# Minibinder mutants against a Ruminococcus DUF4367 domain-containing protein

Target sequence: MRIAIDGFKQVDYDKMENSIIITYFKDDDYIFFEQYTKDAYLSNYDNEQSTFESYTDENGREYLVHNTDHDHTFIWDNGKYIFEICSNLDKSSVLKLCKSTKTN

Starting minibinder, 76 residues: MPREKFDVDLSGHPGHPASIRARAFIAGGRIIAEFLDENDEIEAYVTLARQKNVEELSEEEIARLVAAYIRRKLAQ

The site on this DUF4367 protein is built mostly from strands. They present aromatic residues (Phe25, Tyr30, Phe32), aliphatic ones (Val11, Ile21), the hydroxyl of Thr23 and several acids (Asp12, Asp14, Glu34, Glu84). The binder meets them with three strands, its loops and a helix.

All structures and outcomes here are computed predictions, untested by experiment. Each mutant is built on and compared with the baseline, the best design so far. Mutations are always in the binder.

## 1. Met1 and Ile32

Scored: asparagine in place of Met1, with valine in place of Ile32. Predicted verdict: gain.

Met1 rests against target His70 and makes a backbone hydrogen bond to it, whereas Asn1 only brushes target His70 and Asn88. On the second strand, Val32 keeps isoleucine's contacts with target Phe25 and Phe32. The smaller branched side chain may fit these rings more comfortably, but the contacts offer no clear explanation, and neither mutation is tested alone. Both enter the baseline.

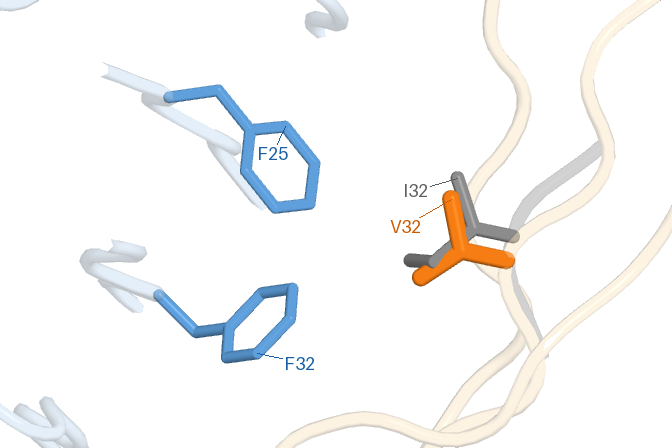
Valine (orange) in place of Ile32 (gray), with target Phe25 and Phe32 (blue). Throughout, dashed lines are the polar contacts of just the one model drawn; the description keeps to bonds found in a majority of the models.

## 2. Asn1 and Gly28

Tyrosine in place of Asn1, together with arginine in place of Gly28, appears to impair predicted binding severely.

The mutant has no reliable placement on the target. In the baseline, Gly28 sits in a loop that grazes target Tyr30, Phe32, Asp71 and Cys86. There may be too little room for arginine, although the tyrosine could also contribute. Neither mutation is kept.

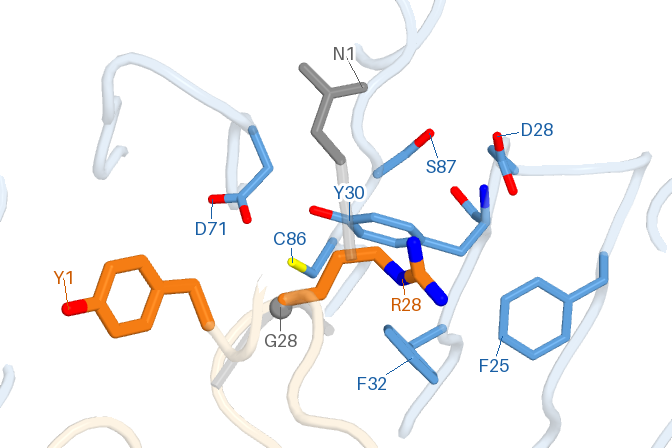
Arginine in place of Gly28 and tyrosine in place of Asn1, laid onto the earlier pose, with target residues including Tyr30, Phe32, Asp71 and Cys86.

## 3. Arg30 and Lys52

Glutamate in place of Arg30 and glycine in place of Lys52 vs. the baseline: predicted to be far weaker.

Arg30, on the second strand, lies against target Phe32 and forms salt bridges with target Glu34 and Glu84. Loop residue Lys52 has only marginal contact with target Glu48. The mutant's position is uncertain. Repulsion between the new glutamate and the target acids is a plausible cause, though it cannot be separated from the glycine's effect. The baseline stands.

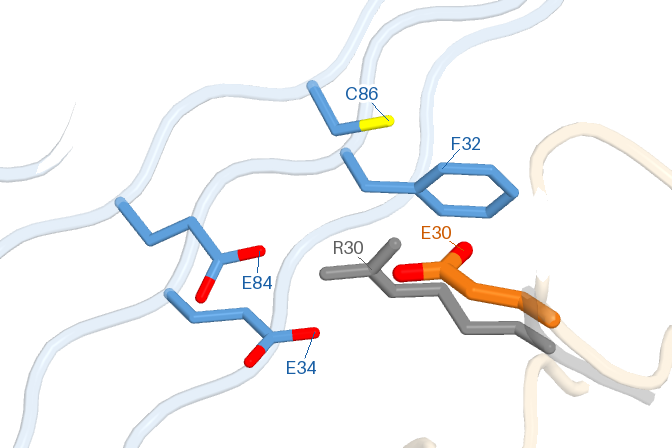
Glutamate in place of Arg30, laid onto the earlier pose, with target Phe32, Glu34, Glu84 and Cys86.

## 4. Tyr45

With glutamate in place of Tyr45, the binder's modelled hold on the target loosens sharply.

This third-strand tyrosine covers target Val11 and Phe25, while glutamate reaches only the valine. A charged carboxylate is probably a poor substitute for a broad ring on this nonpolar patch. Tyrosine stays.

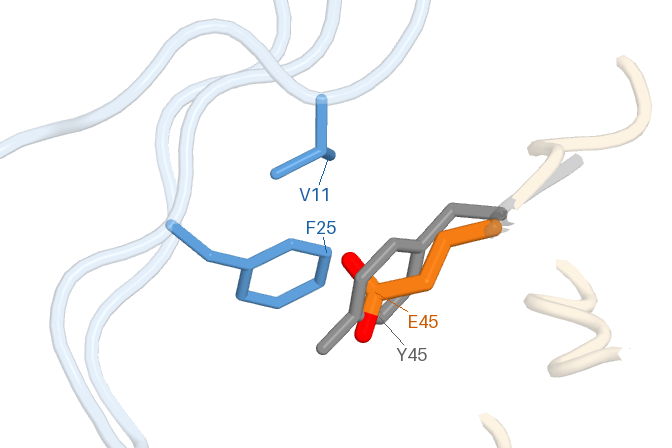
Glutamate in place of binder Tyr45, with target Val11 and Phe25.

## 5. Thr47

Predicted outcome of isoleucine in place of Thr47: the complex is greatly destabilized.

From the third strand, Thr47 makes a backbone hydrogen bond to target Asp12, hydrogen-bonds to target Thr23 and touches target Phe32. Isoleucine simply leans on Thr23, and the binder shifts. Binder Val32 leaves target Phe32 and binder Lys73 loses its salt bridge to target Asp14, while binder Arg50 gains one to target Glu34. The missing hydroxyl and added bulk likely disturb how the strand sits. The mutation is dropped.

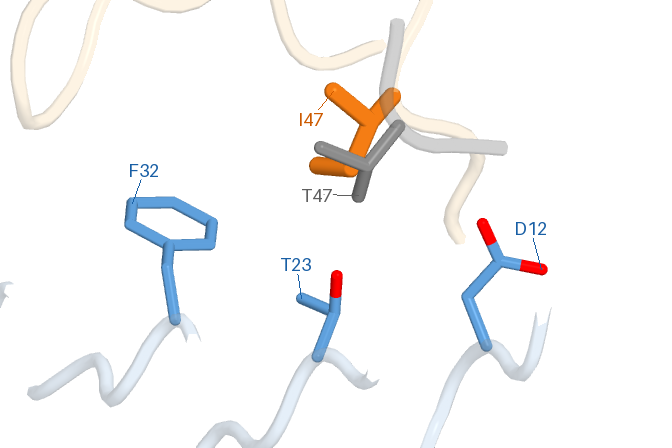
Isoleucine in place of Thr47, with target Asp12, Thr23 and Phe32.

## 6. Asn1 and Thr47

Grafting phenylalanine in place of Asn1 and valine in place of Thr47 onto the baseline loosens its predicted grip.

Phe1 merely skims target His70. Valine, close to threonine in shape, preserves the backbone bond to target Asp12 and the contact with target Phe32, but its side chain cannot hydrogen-bond to target Thr23. Again, binder Arg50 gains target Glu34 and binder Lys73 loses target Asp14. Together with mutant 5, this suggests that the hydroxyl matters, though Phe1 may share the blame. Both mutations are set aside.

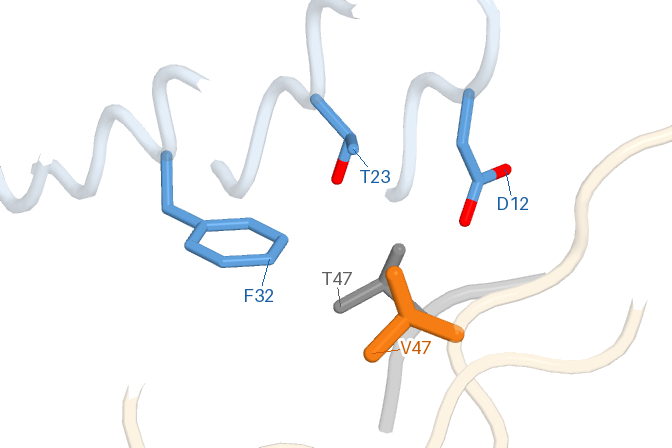
Valine in place of Thr47, with target Asp12, Thr23 and Phe32.

## 7. Arg30

Scored: threonine in place of Arg30. Predicted verdict: a large loss.

No trustworthy arrangement of the complex emerges. Short, neutral threonine cannot reproduce arginine's salt bridges to target Glu34 and Glu84, and presumably covers less of target Phe32. Removing the arginine is thus costly even without a charge reversal. The baseline is unchanged.

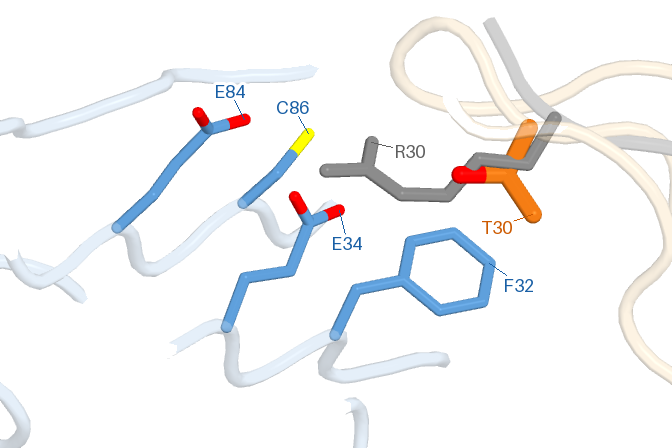
Threonine in place of Arg30, with target Phe32, Glu34, Glu84 and Cys86.

## 8. Arg50

Phenylalanine in place of Arg50 appears to impair modelled binding.

In the baseline, this loop arginine rests on target Tyr45 and pairs with target Glu48 and Glu84. Phenylalanine settles against target Tyr36, Asn44 and Tyr45, but the added packing seems not to repay the lost salt bridges. Arg50 is retained.

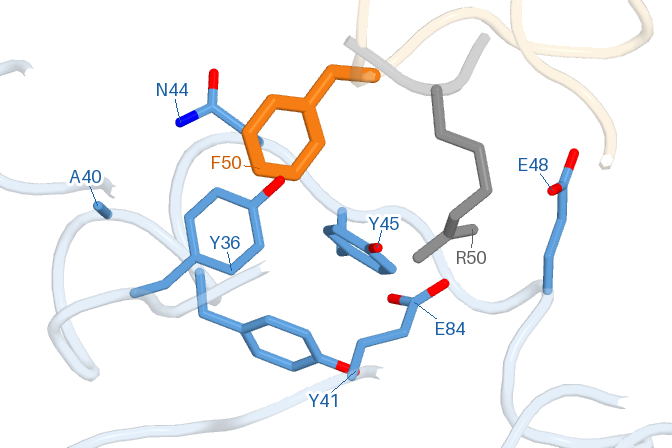
Phenylalanine in place of Arg50, with target residues including Tyr36, Asn44, Tyr45, Glu48 and Glu84.

## 9. Arg30

Lysine in place of Arg30 vs. the baseline: computed binding is far weaker.

Lysine still touches target Phe32 and still forms salt bridges with target Glu34 and Glu84, so the contacts do not account for so large a drop. Arginine's flat guanidinium group may span the acids with better hydrogen-bond geometry than a compact amine can. Positive charge alone seems insufficient, and arginine stays.

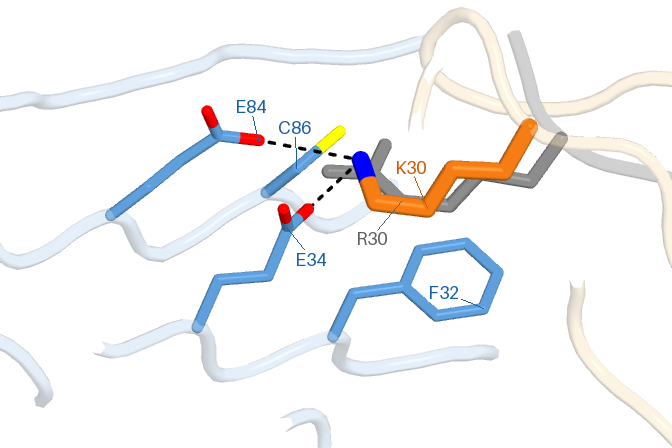
Lysine in place of Arg30, with target Phe32, Glu34, Glu84 and Cys86.

## 10. Pro2

With tyrosine in place of Pro2, the predicted hold on the target loosens.

Pro2, in the N-terminal loop, lightly touches target Asp28, whereas tyrosine lies against target His70. That new contact does not explain a loss, though proline's rigidity may help organize the terminus. The mutation is not carried forward.

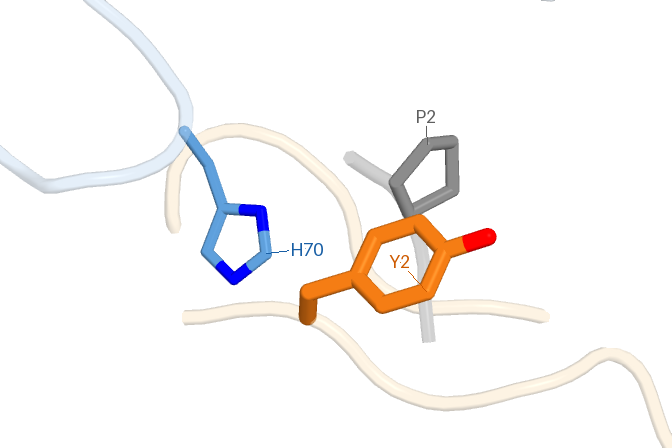
Tyrosine in place of Pro2, with the old binder laid onto the new pose and target His70 shown.

## 11. Gly28

Computed outcome of tryptophan in place of Gly28: the complex is strongly destabilized.

Where glycine lets the loop pass close to target Tyr30, Phe32, Asp71 and Cys86, tryptophan leaves the binder without a dependable placement. This single mutation supports the inference from mutant 2 that large side chains do not fit here. The loop may also need glycine's backbone freedom. Gly28 remains.

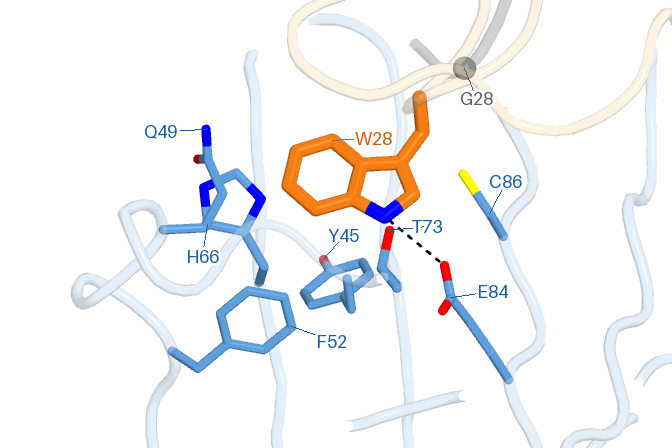
Tryptophan in place of Gly28, with target residues including Tyr45, Phe52, His66, Glu84 and Cys86.

## 12. Arg50

Putting leucine in place of Arg50 on the baseline loosens its expected grip.

Leucine gives up the salt bridges to target Glu48 and Glu84 and scarcely reaches target Tyr45. Binder Lys73 also parts from target Asp14. Both hydrophobic replacements at position 50 fall short, which suggests that this loop benefits from a positive charge near the target's acids. The baseline stands.

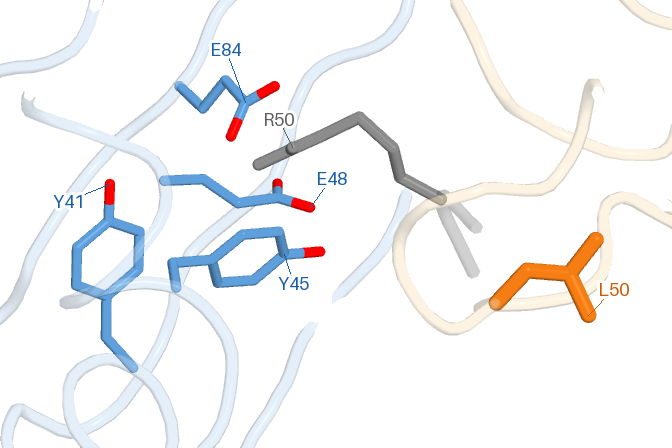
Leucine in place of Arg50, with target Tyr41, Tyr45, Glu48 and Glu84.

## 13. Ala49

Scored: valine in place of Ala49. Predicted verdict: neutral.

The loop alanine just grazes target Ile21, and valine makes fuller contact with it. The aliphatic pairing is chemically reasonable but apparently adds little, so alanine stays.

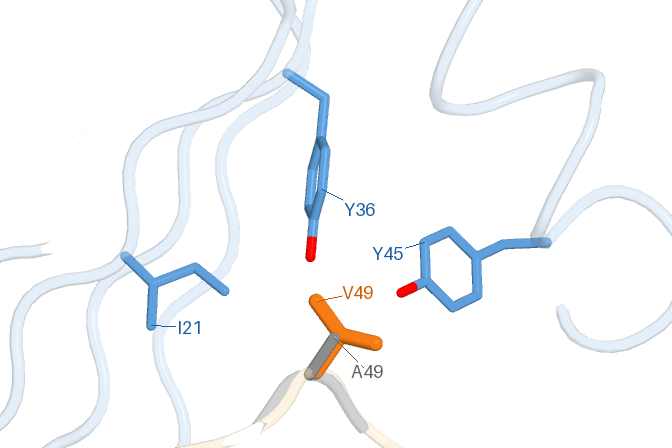
Valine in place of Ala49, with target Ile21, Tyr36 and Tyr45.

## 14. Tyr69

Lysine in place of Tyr69 appears to improve predicted binding.

On the binder's helix, tyrosine makes only glancing contact with target Asp14. Lysine forms a salt bridge with that acid, which is the likely source of the gain: a flexible, positive side chain complements the carboxylate as a neutral ring cannot. Lys69 joins the baseline.

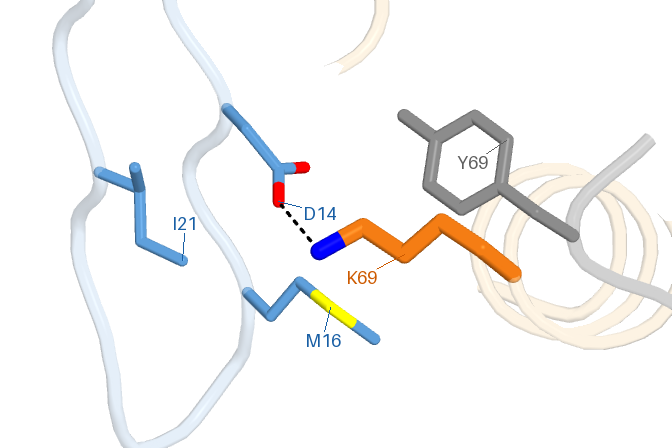
Lysine in place of Tyr69, with target Asp14, Met16 and Ile21.

## 15. Ala27

Methionine in place of Ala27 vs. the baseline: predicted to be about equivalent.

Alanine, on the first strand, sits against target Tyr30 and Phe32. Methionine keeps those contacts and extends to target Phe25, but binder Phe25 and Val32 lose their packing on that ring. The longer side chain seems to redistribute contact without a net benefit. Ala27 is retained.

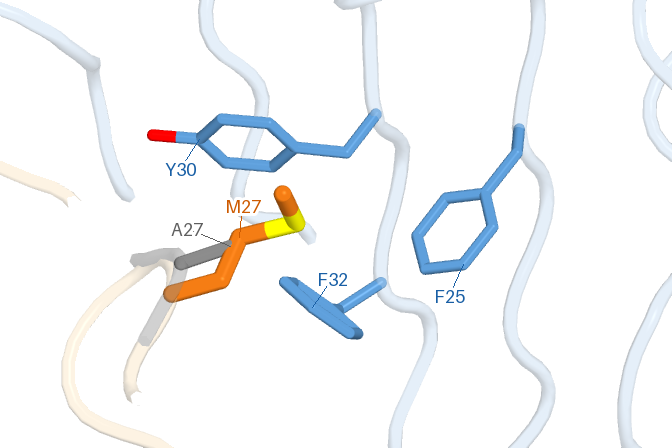
Methionine in place of Ala27, with target Phe25, Tyr30 and Phe32.

## 16. Phe35

With leucine in place of Phe35, the binder's modelled hold on the target tightens.

Neither side chain at this second-strand position makes consistent contact with the target. Elsewhere, binder Arg3 gains a salt bridge to target Asp28, and binder Lys73 trades its salt bridge with target Asp14 for a hydrogen bond to the backbone of target Tyr13. The effect is presumably indirect, perhaps through the binder's own packing. Leu35 enters the baseline.

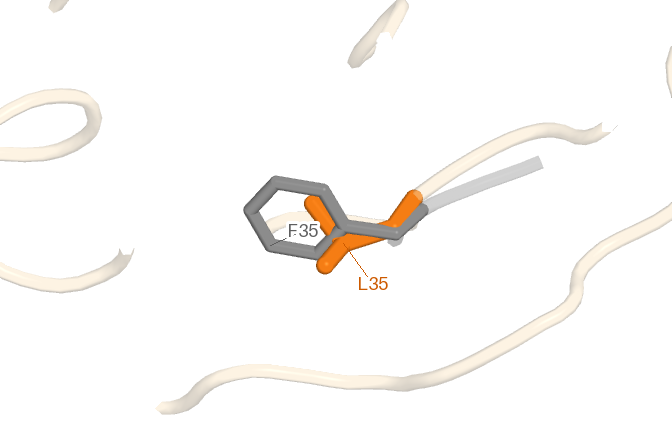
Leucine in place of Phe35, with no target residue close enough to be drawn.

## The best design and what the target favors

Mutant 16 is the best overall, carrying Asn1, Val32, Leu35 and Lys69. It is predicted to bind far better than the start, and its interface is modelled with confidence.

Final sequence: NPREKFDVDLSGHPGHPASIRARAFIAGGRIVAELLDENDEIEAYVTLARQKNVEELSEEEIARLVAAKIRRKLAQ

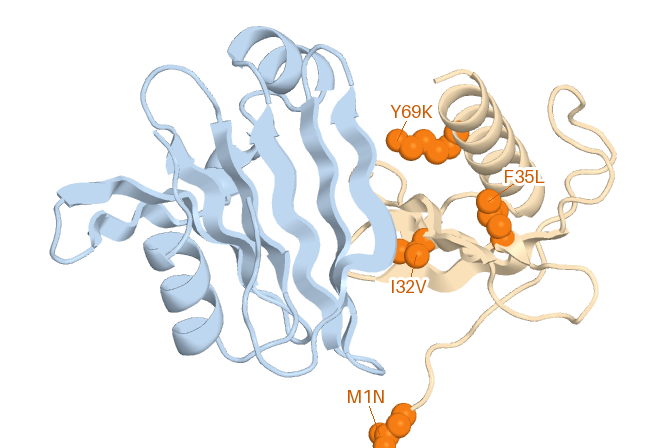
The final complex, with the target pale blue, the binder pale orange and side chains that differ from the start as orange spheres.

The predictions favor a binder anchored by its strands. Position 30 calls for arginine, lying on target Phe32 and pairing with target Glu34 and Glu84. Position 47 suits threonine, with its backbone bonded to target Asp12 and its hydroxyl available to target Thr23. Position 45 favors an aromatic ring over target Val11 and Phe25. Binder Phe25, Ala27 and Val32 supply nonpolar cover for the target's aromatic patch, and extra bulk at position 27 or 49 brings no clear advantage.

Around this core, the predictions favor positive side chains facing acids. Binder Arg3, Arg50, Lys69 and Lys73 meet target Asp28, Glu84, Asp14 and Asp12, respectively. They disfavor a large residue in place of Gly28, tyrosine in place of Pro2, an acid at position 45, hydrophobic replacements at positions 47 and 50, and every tested substitute for Arg30, even lysine.